Side-chain substitutions in a minibinder for a DUF5615 domain-containing protein

The target is a bacterial DUF5615 domain-containing protein, modelled with this sequence: MHRLRPCRHRTRHTGNDFRRRFVRFLVDRCAGRRLAESLRGSGHDVVEARTLGPDPGDRALLELAQSADRILITIDTDFGELIHLHDVPHAGLVRLPDVPAAQRIALMLGVIERHGDALDERAVVTIRGGRLRISRPPGR

The starting minibinder is: QTPMELALINLMNNPAHMRLFIKAAVEEGDAEEFYQLFRKQAEKEGRGDAIATFERLLAELKAQ

Here is the predicted structure of the unmutated complex.
């Protein structure tokens, strides 16, 4: 005698799960190929700037990242000035310190884990001098 | 805690990520420096288990 199996109606959960955060990046030449590979290995969509042809310059790279809706990852200081002083449009920026590759990777995955909301808001995230700073877009 | 300290703590709790990071460090030639940073932080956290895991993965990846 088999026990009757009850019918169940279950609502599927479709939510923002921090374990499943998927981010689209553009990785600058100086931020390193190993960083890009590690981000891909963690399930993110990554384009490396080196694959896009000759260096187009900082403004053009920022515009390419914006048009592709990719967060730009760099170690270069000049992007902050373009964004904040020259109002160049962007889709988010992470500036990492010029440290060995494994350390840059650890820092970047840490940003994704702890500051994913800032990345979703297209913020500028800077790690420098042992400190992390987030600059969010004004009110909108 | 600094962003690097937090990143290292997160790594202690993610062995799959640990393997990816060690592979990158070996390939770039900076595995010893990363190990010393990781080891120092893991000692502060009382995570001898994480040190043992890191050392095992490092030895495996260097032997390849």
């Amino acid at each position: 005698m088999h026990r009757l199996r009850p019918c169940r109606h279950r609502t599927r959960h479709t939510g923002n799960d921090f374990r499943r955060r998927f981010v689209r990046f553009l990785v600058d030449r100086c931020a390193g190929r190993r960083l890009a590979e590690s981000l891909r290995g963690s399930g993110h969509d990554v384009v490396e700037a080196r694959t896009l042809g000759p260096d187009p310059g900082d403004r053009a790279l920022l515009e390419l990242a914006q048009s592709a809706d990719r967060i730009l990852i760099t170690i270069d200081t000049d992007f902050g000035e373009l964004i904040h002083l020259h109002d160049v449009p962007h889709a988010g920026l992470v500036r990492l310190p010029d440290v060995p590759a494994a350390q840059r990777i650890a820092l970047m995955l840490g940003v994704i884990e702890r500051h994913g909301d800032a990345l979703d808001e297209r913020a500028v995230v800077t790690i420098r001098g042992g400190r992390l700073r987030i600059s969010r877009p004004p009110g909108r | 805690q600094t962003p690097m300290e937090l990143a290292l703590i997160n790594l202690m709790n993610n062995p799959a990520h640990m393997r990816l990071f060690i592979k990158a460090a070996v390939e770039e030639g900076d595995a010893e420096e990363f190990y010393q940073l990781f080891r120092k932080q893991a000692e502060k956290e009382g995570r001898g288990d994480a040190i043992a895991t890191f050392e095992r993965l490092l030895a495996e990846l260097k032997a390849q």

Every structure here is predicted, and every binding outcome is inferred from those predictions rather than measured.

What does p.Phe21Lys do in the binder's second helix? The mutant is a far poorer predicted binder than the starting design, which remains the template, the best design so far. Phe21 rests against the target's Ile105, Ala106 and Leu109, whereas the lysine version cannot be placed reliably. That nonpolar patch probably offers a charged amine little in return for giving up its water.

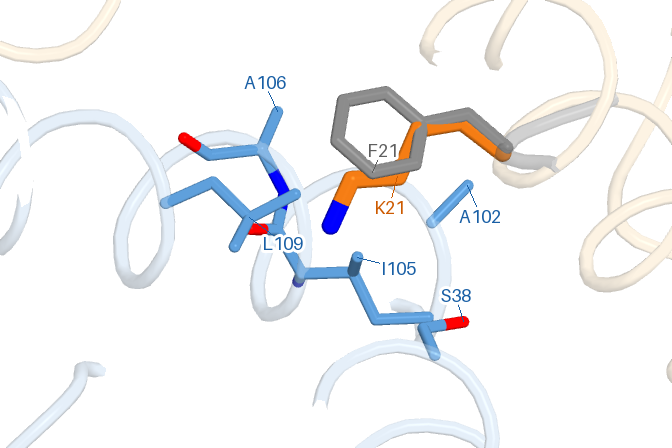
p.Phe21Lys overlaid on the template's pose, with the old side chain gray, the new one orange and target residues, including Ile105, Ala106 and Leu109, blue. Dashes in these pictures mark polar contacts in a single prediction; the description keeps to bonds found in a majority of the models.

How does p.Ala7Thr fare in the first helix? Predicted binding is weaker, so alanine stays. The methyl group of binder Ala7 meets target Ala106, and with threonine the binding arrangement becomes uncertain. A branched, partly polar side chain may fit badly where two helices approach closely.

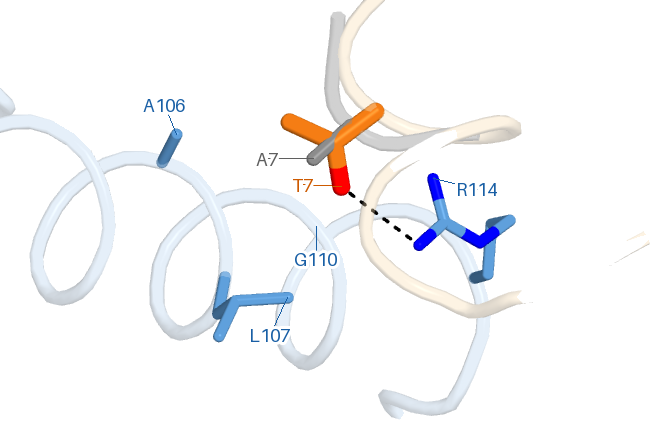
p.Ala7Thr with target Ala106, Leu107, Gly110 and Arg114.

What about p.Ala7Lys at the same position? This is a far poorer predicted binder and is discarded. Where alanine sits against target Ala106, lysine yields no dependable complex. Both replacements are larger and more polar than alanine, suggesting a tight, nonpolar space, and lysine's charge may add to the cost.

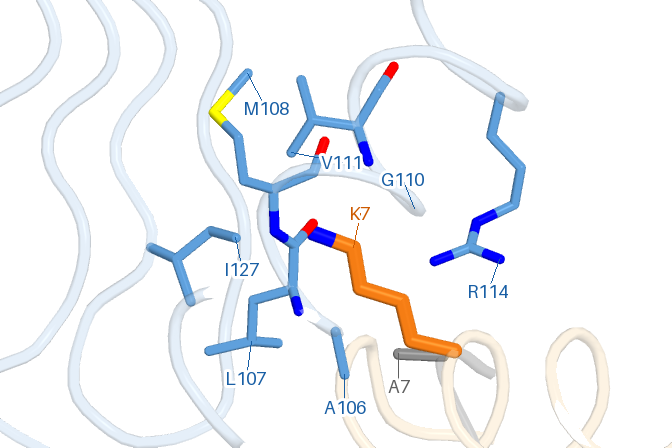
p.Ala7Lys overlaid on the template's pose, with target residues including Ala106, Leu107, Gly110 and Arg114.

What happens with p.Ala25Phe in the second helix? Predicted binding is stronger, and the mutant becomes the template. Ala25 only grazes target Ala102, while phenylalanine reaches the target's Arg34, Ala101, Ala102 and Ile105. Covering this largely nonpolar surface plausibly explains the gain. Meanwhile, binder Glu27 loses its salt bridge to target Arg34 but also escapes the like charge of target Glu37.

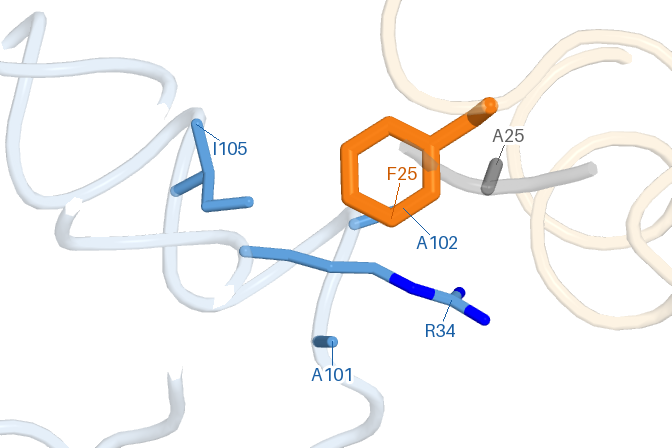
p.Ala25Phe with target Arg34, Ala101, Ala102 and Ile105.

What comes of adding a negative charge to the first helix with p.Asn10Asp? The result is a far better predicted binder, which takes over as the template. Asn10 lies against target Glu113, whereas aspartate forms a salt bridge with target Arg114. The two side chains have nearly the same shape, so charge pairing is the likely cause, outweighing a lost contact between binder Ala7 and target Leu107.

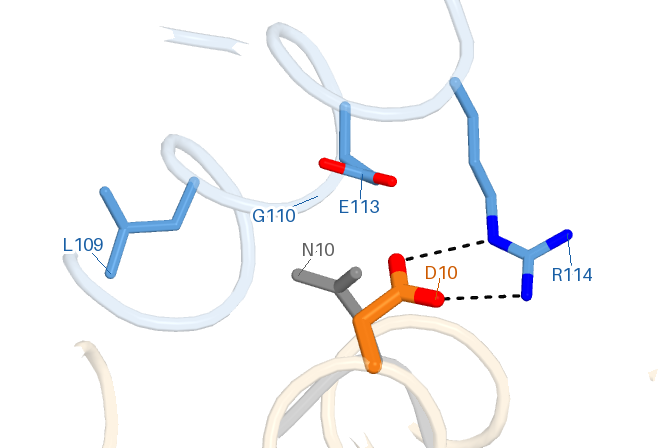
p.Asn10Asp with target Leu109, Gly110, Glu113 and Arg114.

How does the loop after the first helix respond to p.Asn14Tyr? Predicted binding weakens, and the substitution is dropped. Binder Asn14 just brushes target Phe18, while tyrosine leans on target Glu113 and hydrogen-bonds to it. These added contacts do not explain the decline.

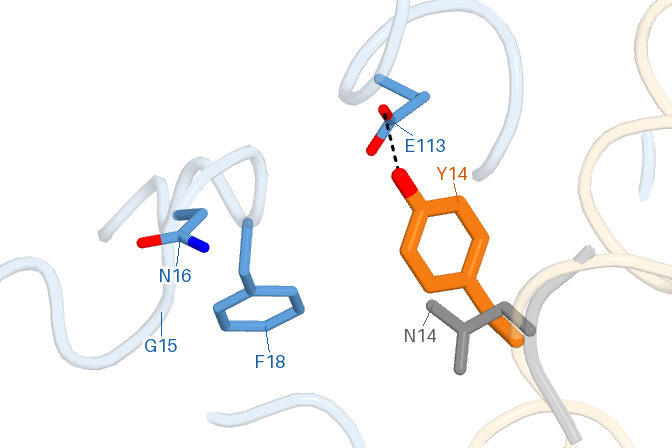
p.Asn14Tyr with target Gly15, Asn16, Phe18 and Glu113.

What follows when p.Phe34Gln trades a ring for an amide in the third helix? Predicted binding is far stronger, making this mutant the new template. Phe34 contacts the target's Ala102, Gln103 and Ala106, while glutamine concentrates on Gln103 and adds a hydrogen bond that the ring could not make.

The binder also shifts on the target. Its His17 now hydrogen-bonds to target Ser42 and touches Leu109, and its Ala7 regains target Leu107. In exchange, binder Phe21 leaves target Ile105, and binder Phe25 leaves target Arg34 and Ala101. The gain may come from the amide pairing, the new seating or both.

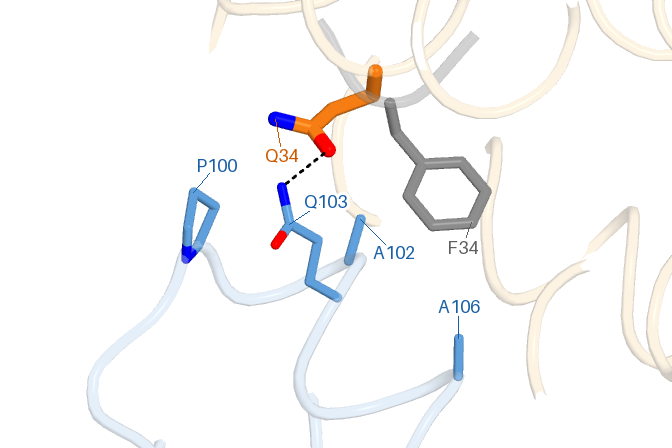
p.Phe34Gln with target Pro100, Ala102, Gln103 and Ala106.

Does moving a side-chain branch with p.Leu11Ile matter in the first helix? Predicted binding is about the same, so the template keeps leucine. Isoleucine settles against target Ala106, which leucine only skims, but the extra nonpolar contact apparently adds little.

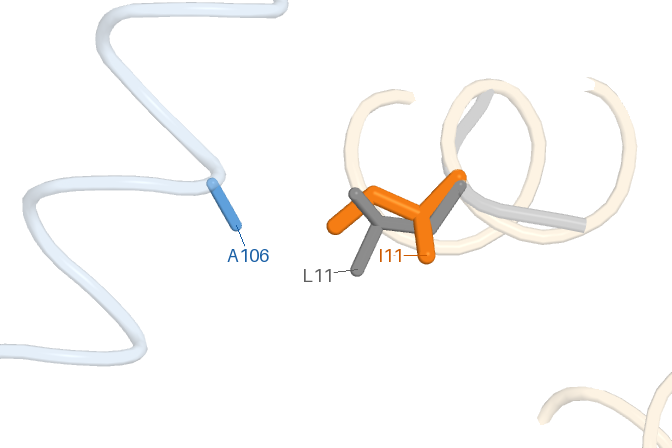
p.Leu11Ile with target Ala106.

What is the effect of p.Asp30Gly in the third helix? The mutant is a comparable predicted binder and is not adopted. Asp30 has only a glancing contact with target Pro100, and glycine has no lasting contact, so there seems little to lose. Binder Leu20 picks up target Ser42 without evident benefit.

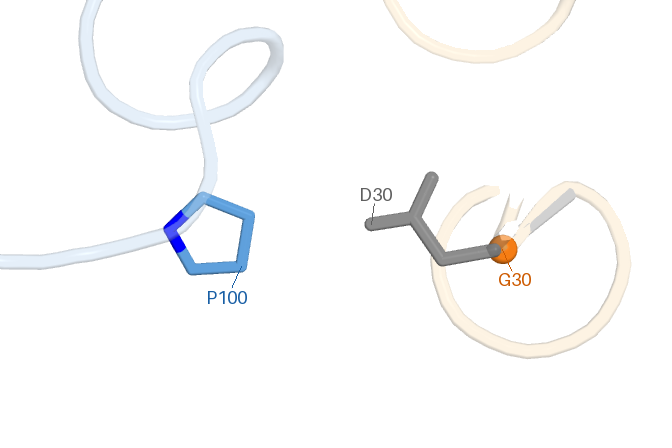
p.Asp30Gly with target Pro100.

How does p.Leu20His play out in the second helix? Predicted binding holds level, and leucine stays. Histidine keeps leucine's contact with target Ser38, adds Gly41 and hydrogen-bonds to Ser42. However, binder His17 loses its own bond to that serine, so the exchange may simply cancel out.

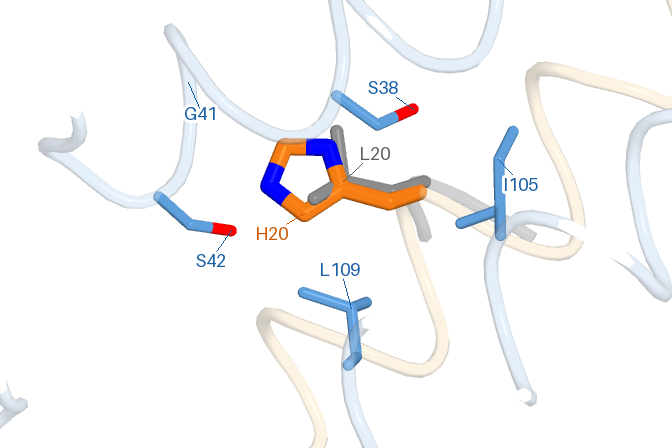
p.Leu20His with target residues including Ser38, Gly41 and Ser42.

What if p.Glu27Trp replaces a charge in the second helix with a large ring? The mutant is neither a better nor a poorer predicted binder, and the template stands. In this template Glu27 forms a salt bridge with target Arg34, while tryptophan finds no stable partner and binder Leu20 gains contact with target Ser42. The bridge may be dispensable because binder Glu28 also pairs with that arginine.

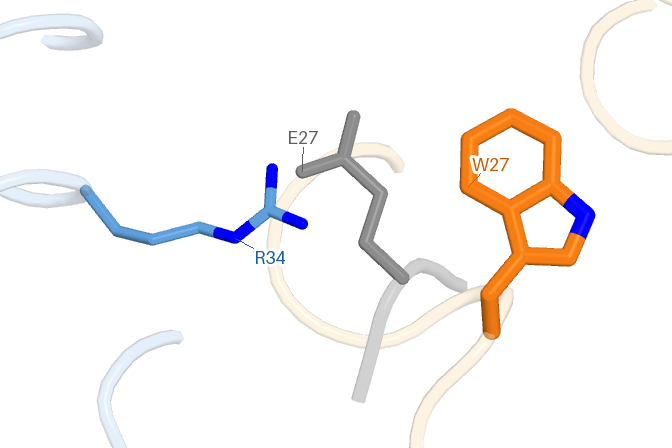
p.Glu27Trp with target Arg34.

What does a constrained backbone do at position 30, as in p.Asp30Pro? Predicted binding is essentially unchanged, and aspartate is retained. Its faint contact with target Pro100 gives way to no persistent contact. Proline often disrupts helices, but may be tolerated here because it sits near the start of one.

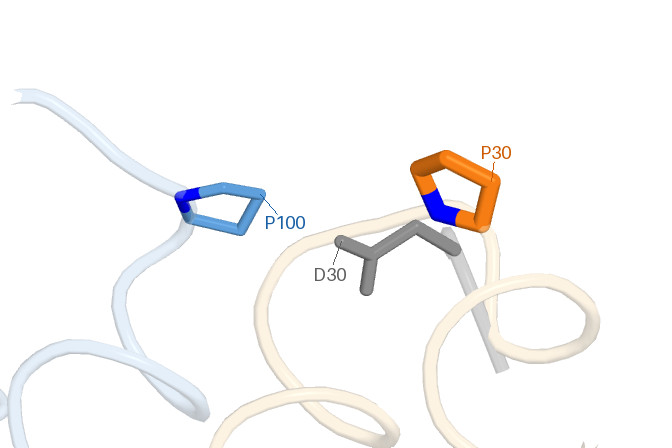
p.Asp30Pro with target Pro100.

Does another negative charge in the first helix, from p.Asn13Glu, make a difference? This is a similar predicted binder, so it is not carried forward. Neither asparagine nor glutamate engages the target consistently. Unlike binder Asp10, the new acid appears to have no positive partner.

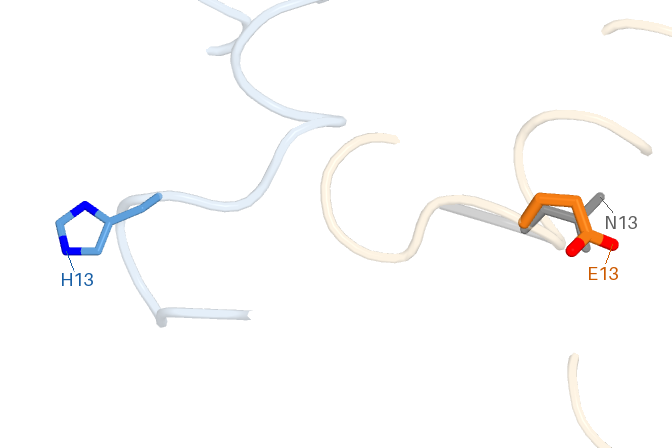
p.Asn13Glu with target His13.

What happens when p.Phe25Gly removes the ring introduced earlier? Predicted binding hardly moves, and the template keeps Phe25. The ring lies against target Ala102, which glycine scarcely reaches, but it has already lost much of its footing in the shifted arrangement. New contacts from binder Glu28 to target Ala101 and binder Gln34 to target Ala102 may also compensate.

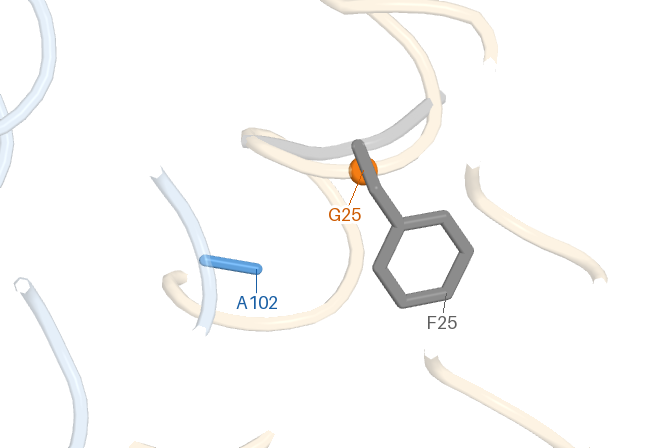
p.Phe25Gly with target Ala102.

How does p.Ala7Thr behave in the current template? It gives a far poorer predicted binder and is rejected. Ala7 now nestles against the target's Ala106 and Leu107, and threonine again leaves the complex without a reliable arrangement. The apparent need for a small side chain survives the binder's shift.

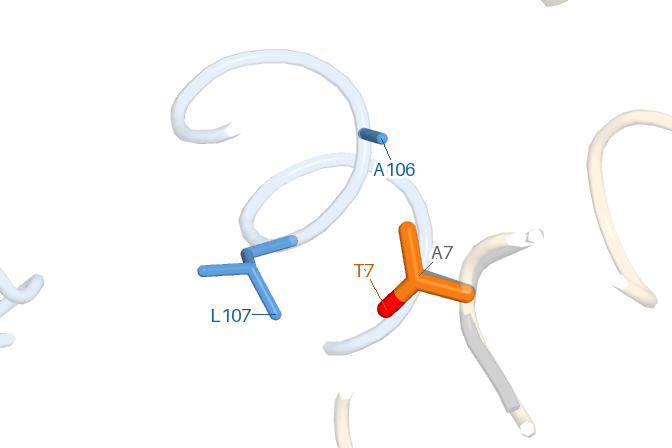
p.Ala7Thr overlaid on the template's pose, with target Ala106 and Leu107.

What does added bulk from p.Asp30Trp bring to the third helix? Predicted binding stays much as it is, and so does the choice of template. Aspartate is marginally in touch with target Pro100, and even tryptophan gains no steady hold. With glycine and proline also neutral, this position seems peripheral to the interface.

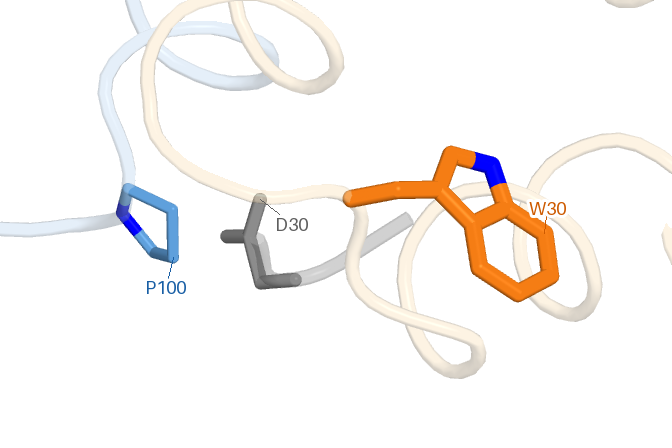
p.Asp30Trp with target Pro100.

What about restoring the original residue with p.Phe25Ala? The mutant is an about equally good predicted binder, so Phe25 stays. Alanine makes only slight contact with target Ala102, where the ring rests, and binder Gln34 gains a contact there. As with glycine, the result suggests that the ring's early advantage depended on the earlier template.

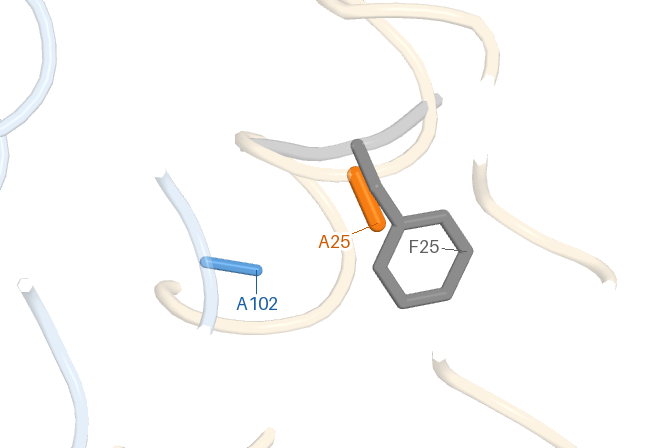
p.Phe25Ala with target Ala102.

Does side-chain length matter when p.Asp10Glu preserves the charge? Predicted binding is far weaker, and the template keeps aspartate. Asp10 forms the salt bridge to target Arg114, but the glutamate version has no trustworthy placement. Its extra methylene may put the carboxylate out of position, implying that geometry matters along with charge.

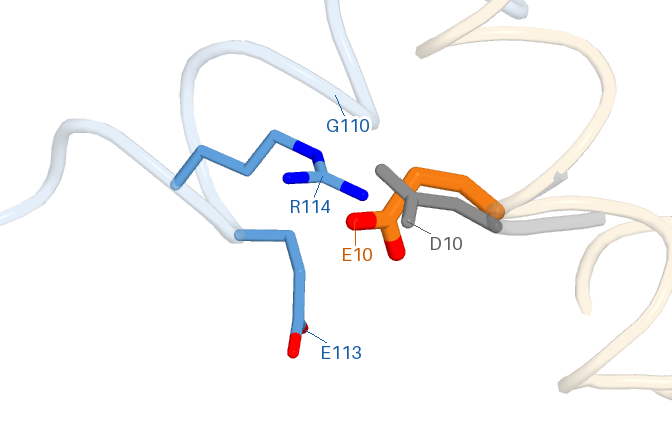
p.Asp10Glu overlaid on the template's pose, with target Gly110, Glu113 and Arg114.

The best design overall carries p.Asn10Asp, p.Ala25Phe and p.Phe34Gln, and is a far better predicted binder than the start, with a confidently modelled interface. Its sequence is: QTPMELALIDLMNNPAHMRLFIKAFVEEGDAEEQYQLFRKQAEKEGRGDAIATFERLLAELKAQ

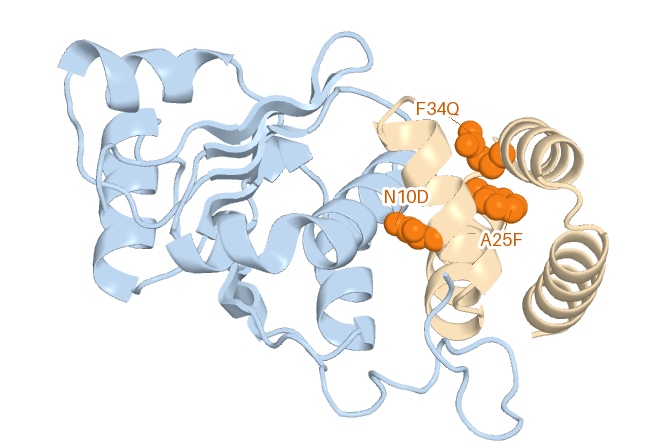
The final complex, with the target pale blue, the binder pale orange and the side chains that differ from the start as orange spheres.

Against this target, the predictions favor a small alanine at binder position 7, facing target Ala106 and Leu107, and a short acid, aspartate, at position 10 for target Arg114. They also favor nonpolar phenylalanine at position 21, over target Ala102 and Ala106, and hydrogen-bonding glutamine at position 34 for target Gln103. Around these, binder Pro3 lies on target Ile127 and Gly130 to Leu132, binder His17 bonds to target Ser42, and binder Glu28 pairs with target Arg34, though these positions are untested by substitution.

In the final template, binder positions 11, 13, 20, 25, 27 and 30 tolerate the replacements tried. The predictions argue against larger, polar residues at position 7, glutamate at 10, tyrosine at 14 and lysine at 21. They favor a close match of size and chemistry at the key positions over simply adding contacts.